Designing a nanobody against a gastropod sodium/calcium exchanger regulatory protein 1-like

The target is a sodium/calcium exchanger regulatory protein 1-like from a gastropod, and the sequence used here may be one domain of it. The binder is a 114-residue nanobody with three binding loops, CDR1, CDR2 and CDR3.

Target sequence: MALEEIKKKFGGKWKLDRSENFEDFLKEVGANVVMRKLAATSSPEMTISVEGDVIKIVIKSLVMTREENIKLGEEYESEMRGVKLSNVMVYEDGKLKIKSDPITSGYKAQQLDRDVVDGELVQVIKCGDVVCTRIFKKIE

Starting binder: QVQLQESGGGLVQAGGSLRLSCAASGSDISNYLMGWYRQAPGKQREFVAISALRAALYAGSVKGRFTISRDNAKNTVYLQMNSLEPEDTAVYYCNVELLLGDYWGQGTQVTVSA

A model of the two together, with the target as the first chain:
């Protein structure tokens, strides 16, 4: 079943190792200079678990603490710094894919994909014309 | 729709202390970046301090003298200002960082006399 595959492939505790275009992504989403510097020096820890039919993702960093409890294919709302988003996660082609559409006017849609390649979690975020890649290494 | 209200400003002698408060309403601030900026007459607004969720950052001119803290239960951010100097005289503004712009309070005047 997809949930068992997700638990095996993505489950565990992950630590950010490196990023590409993260400062450009932060500019694209409107972060100011102070926020960009603070976020760029942050090294988030991400914990992914599967409990029943719920995928739980906890992200802790200097700038953010988030917990999301996600059922595949079901719409859920989230908020990031005053912007509300409507999100749907699907599992396709071995990847967790989240499409996020703004509820708040003036914000851009996002696509976030997560895969595990050679033991590293590869997160790709697309927003507008910017593509940001963040690579996490497993620490548990 | 976050609304910010600063308080605690006033007149103090050099070497004295003040504690500024910023009460937020309209949204829970526990997951937001909250900060303090200040503006002296004829000068640009400058960064003072920012409270991240697990750390704080300070401008070099206030480091060691000012401390930012928050009380999420009261939806409030504080700036403790010790060893005040006349150069700290300014209007102090509370700020919340949002993706589509910032919310600012109306400011509170701090005046440090020699």
């Amino acid at each position: 079943m997809a949930l068992e595959e997700i638990k095996k492939k993505f489950g565990g505790k992950w630590k950010l190792d490196r990023s590409e275009n993260f400062e450009d992504f932060l500019k694209e989403v409107g972060a100011n200079v102070v926020m960009r510097k603070l976020a760029a020096t942050s090294s988030p820890e991400m914990t992914i678990s599967v409990e029943g039919d719920v995928i739980k993702i906890v992200i802790k960093s200097l700038v953010m603490t988030r917990e999301e409890n996600i059922k595949l294919g079901e719409e859920y709302e989230s908020e990031m710094r005053g912007v509300k988003l409507s999100n749907v996660m699907v599992y396709e082609d071995g990847k967790l894919k989240i499409k996020s559409d703004p509820i708040t006017s003036g914000y851009k849609a996002q696509q976030l994909d997560r895969d595990v390649v050679d033991g590293e979690l590869v997160q790709v975020i697309k927003c507008g014309d910017v593509v940001c890649t963040r690579i996490f290494k497993k620490i548990e | 729709q976050v609304q910010l209200q600063e308080s605690g400003g006033g007149l103090v002698q050099a070497g004295g202390s003040l504690r500024l408060s910023c009460a937020a309403s309209g949204s829970d601030i526990s997951n937001y970046l909250m900060g303090w900026y200040r503006q002296a007459p004829g000068k640009q607004r400058e960064f003072v301090a920012i409270s991240a969720l697990r750390a704080a950052l300070y401008a070099g001119s206030v480091k060691g003298r000012f401390t930012i803290s928050r009380d999420n239960a009261k939806n409030t951010v504080y700036l403790q200002m010790n060893s005040l100097e006349p150069e700290d005289t300014a209007v102090y503004y509370c700020n919340v960082e949002l993706l589509l712009g910032d919310y600012w309070g109306q400011g509170t005047q701090v005046t440090v006399s020699a």

The site takes in a helical region of the target (V29 to L38), two stretches of strand and loop (K60 to R66 and E79 to V83), and a further loop (T104 to Y107). Numbering runs sequentially along each chain, with no antibody scheme, and every substitution is in the binder. All structures here are models, and all outcomes are computed from them rather than measured.

Trial 1. The starting design has no reliable docked position, so L100 in CDR3 has no known contacts. Does L100E help or harm binding? Prediction: it harms. The variant also fails to dock reliably, leaving no contacts to explain the decline, and the starting design is kept.

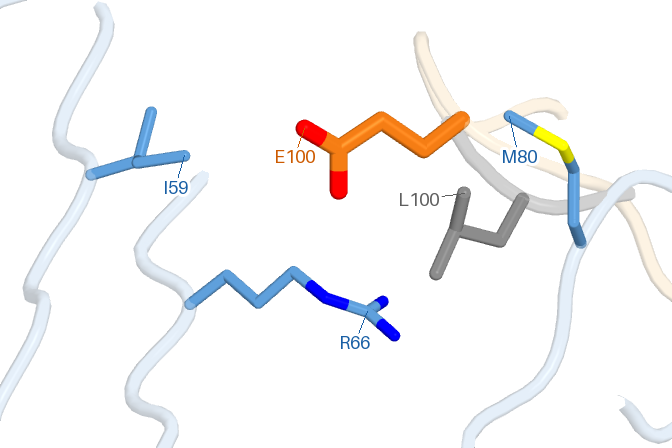
L100E near target I59, R66 and M80, with the old binder laid onto the new pose, the old side chain gray, the new one orange and target residues blue. Only one of the repeated predictions is pictured each time, with dashes for its possible hydrogen bonds; the text follows the consensus of the predictions, so the two can differ.

Trial 2. Binder A52, in CDR2, likewise has no established partners. Is A52Y an upgrade? Prediction: no, a downgrade. Tyrosine adds a large ring where there was only a methyl group, but the placement stays uncertain, so crowding is only a guess. L100 and A52 both stay as they were.

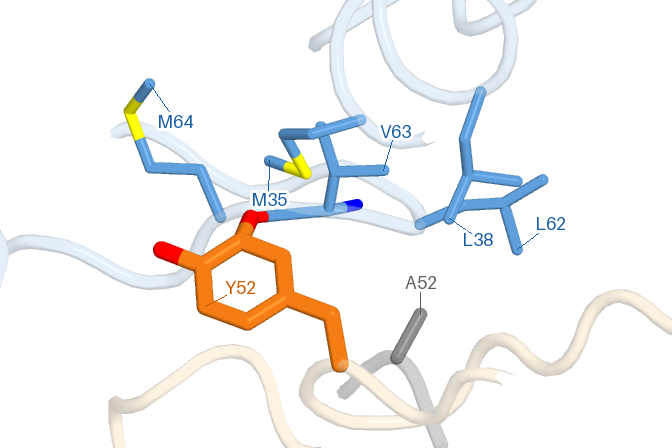
A52Y with target M35, L38, L62, V63 and M64.

Trial 3. Binder M34, in CDR1, cannot be assigned contacts either. What verdict does M34I earn? Prediction: favourable; binding goes up. The nanobody now takes a defined position, although I34 makes no consistent contact with the target. This side chain usually points into a nanobody's core, so the stiffer, branched isoleucine may act indirectly by steadying CDR1. M34I joins the best design so far.

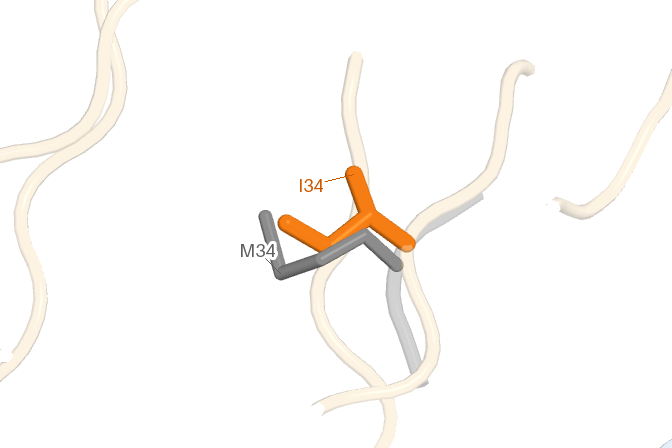
M34I, with no target residue close enough to be drawn.

Trial 4. In that design, I50 of CDR2 rests against V34 and L38 on the target's helix. Is I50Y favourable or unfavourable? Prediction: unfavourable. The model can no longer place the binder with confidence. Tyrosine is probably too bulky for the space beside the helix, and the substitution is dropped.

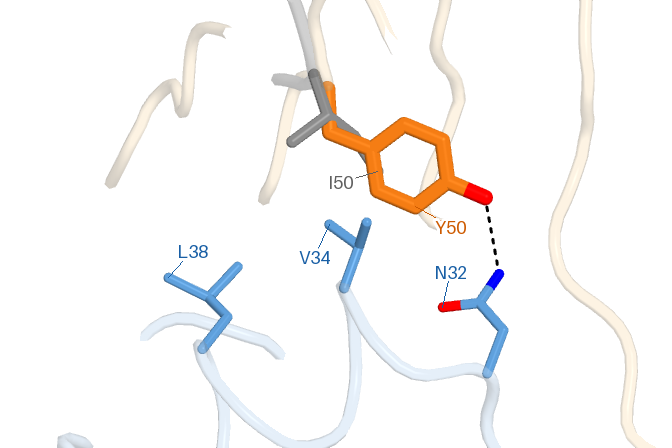
I50Y with target N32, V34 and L38.

Trial 5. L99 in CDR3 lies against target V83 and Y107, and its backbone hydrogen-bonds to that of target R81. Does L99Q raise, lower or preserve binding? Prediction: it lowers it sharply. No dependable pose remains. Glutamine is close to leucine in size, so the likely trouble is a polar amide pressed into a hydrophobic patch. L99 stays.

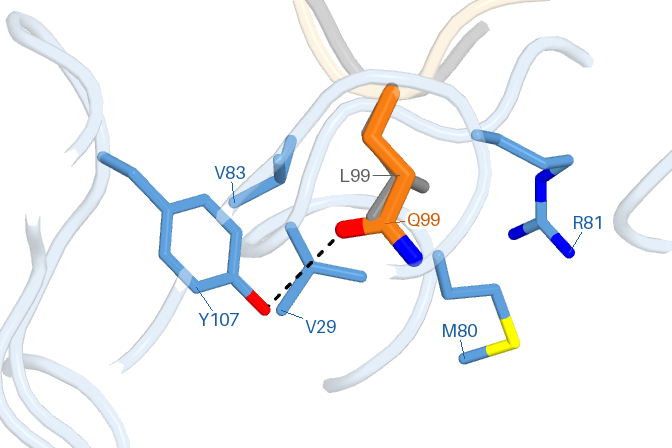
L99Q with target V29, M80, R81, V83 and Y107.

Trial 6. L33 in CDR1 touches target M35 and R81. Does L33F help or harm? Prediction: it helps. Phenylalanine keeps those partners and also reaches target L38 and V63, though binder L53 loses its backbone hydrogen bond to target L62. In this design the wider hydrophobic contact seems to outweigh that loss, and L33F is carried forward with M34I.

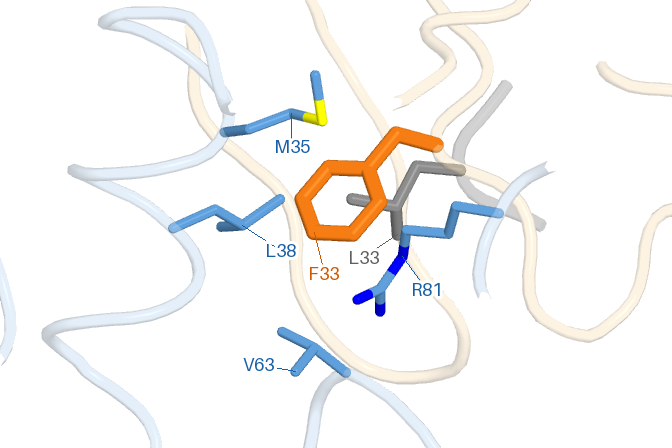
L33F with target M35, L38, V63 and R81.

Trial 7. N31 in CDR1 hydrogen-bonds to the backbone of target T65, while its own backbone bonds to target R81. Is N31D an upgrade? Prediction: no, more of a sidegrade. Aspartate only grazes target M64, T65 and R81. The hydrogen bonds vanish at no evident cost, which the contacts do not explain. N31 is retained.

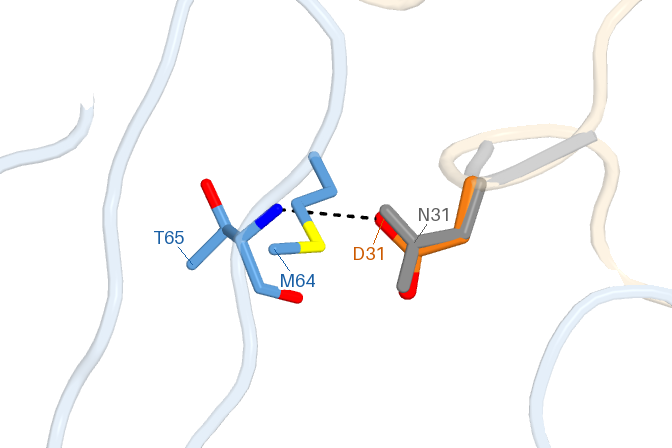
N31D with target M64 and T65.

Trial 8. Binder I50 now leans on target V34 alone. What is the verdict on I50T? Prediction: favourable; binding rises. Threonine keeps that contact, and binder L57 comes to rest on target V34 too. Taken with the tyrosine result, this suggests that a smaller side chain lets CDR2 settle against the helix. The best design so far becomes L33F/M34I/I50T.

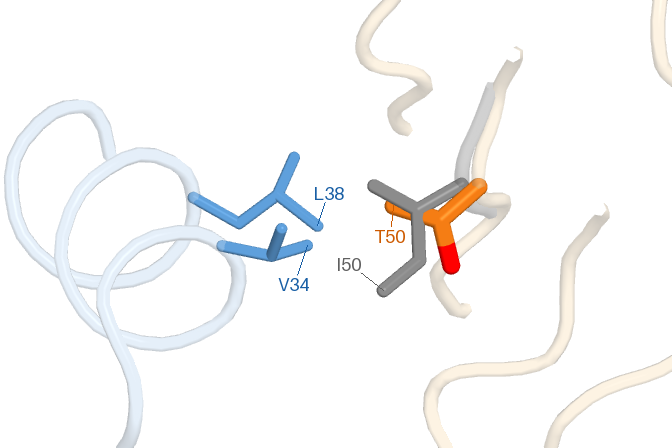
I50T with target V34 and L38.

Trial 9. L53 in CDR2 sits against target V63 and M64. Is L53H favourable or unfavourable? Prediction: unfavourable. Histidine touches the whole target stretch from L62 to T65. Binder A55 gains packing and a backbone hydrogen bond with target L62, while binder R54 stops packing there. The extra contacts do not account for the decline; a polar ring may simply suit these greasy side chains less well. L53 stays.

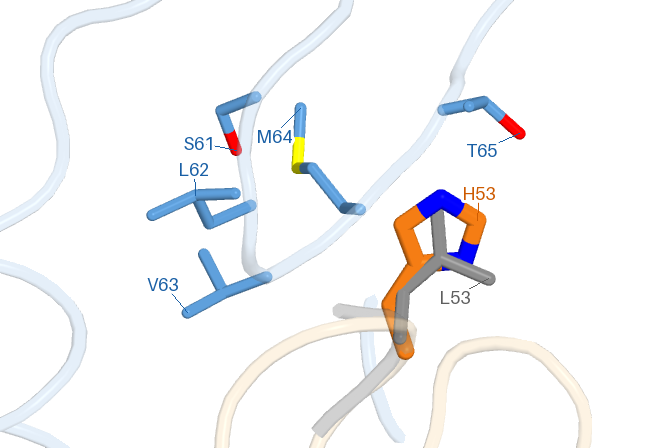
L53H with target S61, L62, V63, M64 and T65.

Trial 10. L98 in CDR3 only brushes target M35, R81 and G82. Does L98D raise, lower or preserve binding? Prediction: it lowers it greatly. Aspartate lies against target G82 and forms no salt bridge with target R81. Elsewhere, binder N31 parts from target M64 and binder L100 from target G106, suggesting that the acid disturbs how the loops sit. It is not kept.

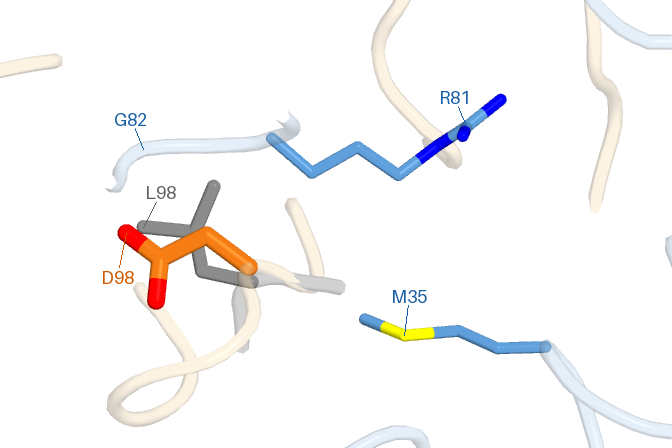
L98D with target M35, R81 and G82.

Trial 11. Binder F33 contacts target M35, L38, V63 and R81. Does F33L, which restores the original residue, help or harm? Prediction: it helps a great deal. Leucine exchanges target R81 for V34 and keeps the other partners. Binder L53 regains its backbone bond to target L62 and packs against target T65, and binder R54 bonds to the backbone of target M64. Against this, binder N31 loses its bond to target R81, binder L57 leaves target V34, and binder E97 loses a bond to target N32. Only I50T has been added since phenylalanine was preferred, so the best size at 33 may depend on position 50, though variation between modelled poses could also contribute. The best design so far is now M34I/I50T.

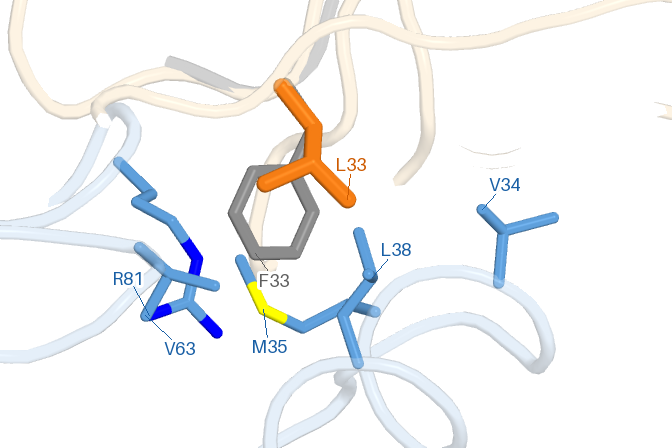
F33L with target V34, M35, L38, V63 and R81.

Trial 12. R54 in CDR2 hydrogen-bonds to target T65 and to the backbone at target S61 and M64. It also packs against target L62 and pairs with it backbone to backbone. Is R54N an upgrade? Prediction: no, a downgrade. Asparagine holds on to target S61 and L62 but loses M64 and T65, and binder L33 slips off target V63. The shorter side chain probably cannot span the loop, so R54 stays.

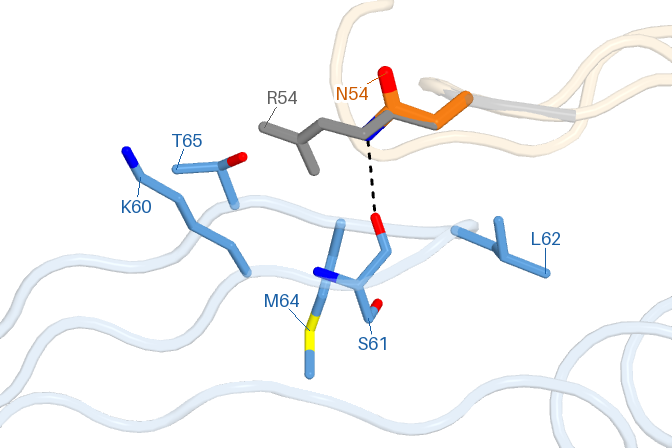
R54N with target K60, S61, L62, M64 and T65.

Trial 13. Binder N31 now packs against target M64 and bonds to the backbone of target T65. What verdict does N31H earn? Prediction: unfavourable; binding goes down. Histidine makes only glancing contact with target T65 and R81. Aspartate gave up the same hydrogen bond harmlessly in an earlier design, so the ring's bulk may matter more than the lost bond. N31 remains.

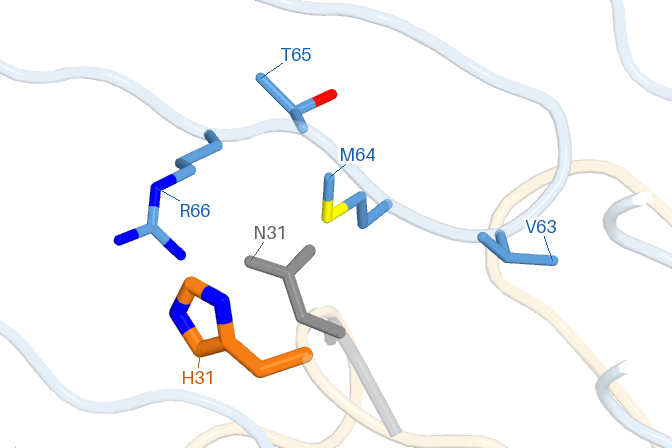
N31H with target V63, M64, T65 and R66.

Trial 14. Binder L98 now rests on target R81. Is L98G favourable or unfavourable? Prediction: neither; it looks neutral. Glycine just skims target G30 and R81. Binder Y32 gains a hydrogen bond to the backbone of target G82, while binder L33 leaves target V63 and binder D102 stops packing on target N32. The leucine side chain seems dispensable, but with nothing gained it is kept.

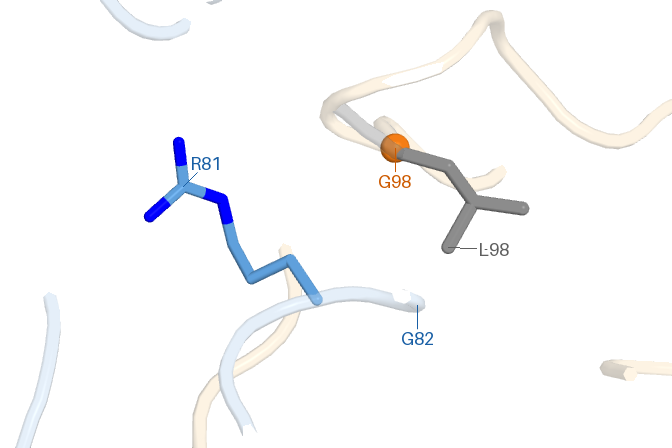
L98G with target R81 and G82.

Trial 15. Binder L33 nestles among target V34, M35, L38 and V63. Does L33K raise, lower or preserve binding? Prediction: it lowers it steeply. The binder no longer has a trustworthy pose. Leucine and phenylalanine both dock here, so the likely cause is the cost of burying a charge among hydrophobic side chains. L33 stays.

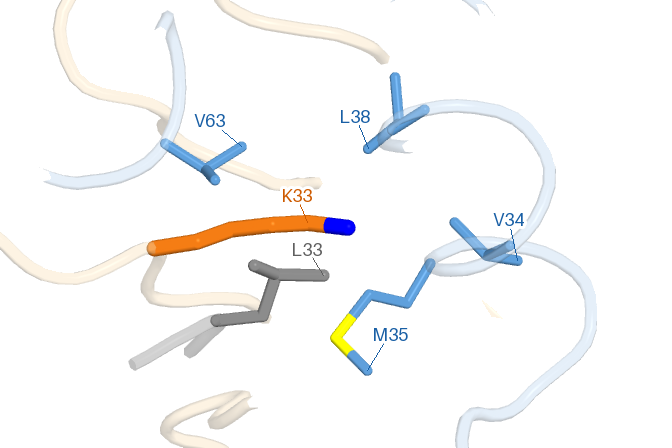
L33K with target V34, M35, L38 and V63.

Trial 16. E97 in CDR3 forms a salt bridge with target R81, bonds to the backbone of target N32, and packs against both and against target M35. Does E97D help or harm? Prediction: it harms badly. Aspartate is left with only a hydrogen bond to target N32. Binder D102 loses its hold on that residue, though binder L100 picks up target G106. The charge is unchanged, so reach is the likely issue: an acid one carbon shorter misses the arginine. E97 is retained.

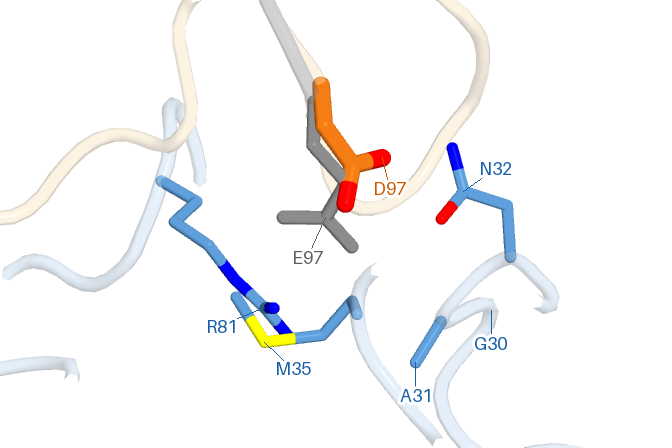
E97D with target G30, A31, N32, M35 and R81.

Trial 17. L98D is now tried in the M34I/I50T design, where binder L98 lies against target R81. Is it an upgrade here? Prediction: no, a large downgrade. Aspartate touches the arginine without forming a salt bridge, and CDR3 loosens: binder L99 leaves target V29, binder L100 leaves target Y107, and binder D102 stops packing on target N32. Since glycine is tolerated, the fault probably lies with the acid itself, perhaps through repulsion from binder E97 next door. L98 stays.

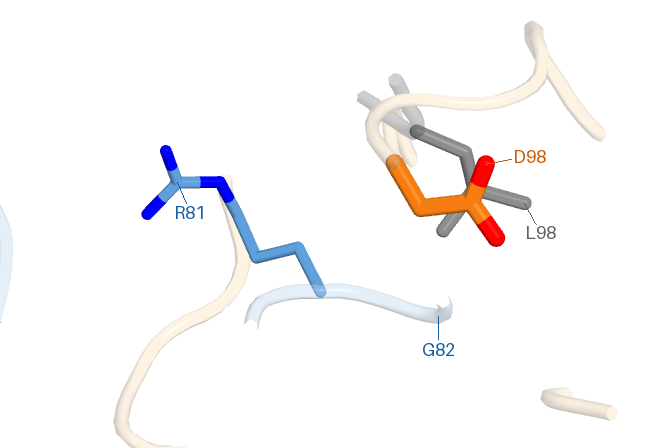
L98D with target R81 and G82.

Trial 18. Binder R54 still spans the target loop, touching S61, L62, M64 and T65. What is the verdict on R54E? Prediction: strongly unfavourable; binding falls a long way. Glutamate keeps only the packing and backbone pairing with target L62. Binder L33 also loses target V63, and binder A55 loses target L62. Arginine and asparagine can donate hydrogen bonds to backbone carbonyls and glutamate cannot, which may be why it fares worst of the three. It is dropped.

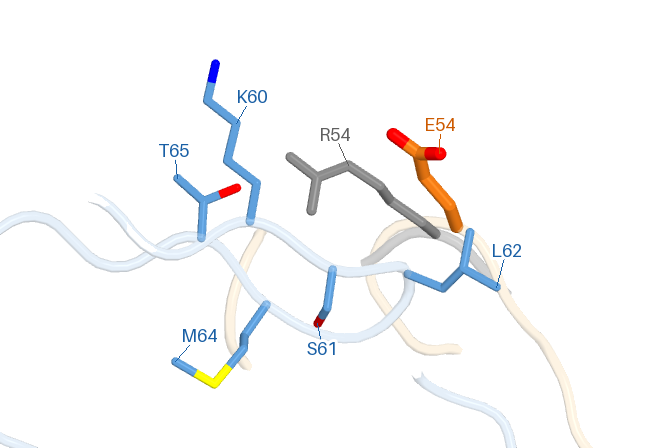
R54E with target K60, S61, L62, M64 and T65.

The best design overall is M34I/I50T. It has a confidently modelled interface and is predicted to bind far better than the starting nanobody.

Final binder: QVQLQESGGGLVQAGGSLRLSCAASGSDISNYLIGWYRQAPGKQREFVATSALRAALYAGSVKGRFTISRDNAKNTVYLQMNSLEPEDTAVYYCNVELLLGDYWGQGTQVTVSA

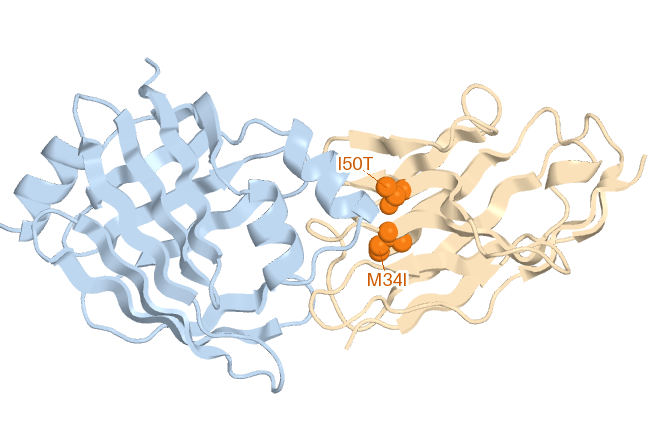
The whole final complex, with the target pale blue, the binder pale orange and the side chains that differ from the start as orange spheres.

What does this target want from a binder? The predictions favour hydrophobic side chains at two patches. Binder 33 faces target V34, M35, L38 and V63, and prefers leucine once threonine is at 50. Binder L99 covers target V29, M80, R81, V83 and Y107, with binder L100 alongside. They also favour leucine over histidine at binder 53, against target M64 and T65, a compact threonine at 50, and isoleucine at 34 as indirect support.

The favoured polar side chains are long ones. Glutamate at binder 97 reaches target R81 and N32, and arginine at binder 54 donates hydrogen bonds along the target loop from S61 to T65. Binder 31 tolerates aspartate in place of asparagine, and binder 98 tolerates glycine. The predictions argue against lysine at binder 33, glutamine at 99, rings at 31 and 50, shorter side chains at 54 and 97, and an acid at 54 or 98.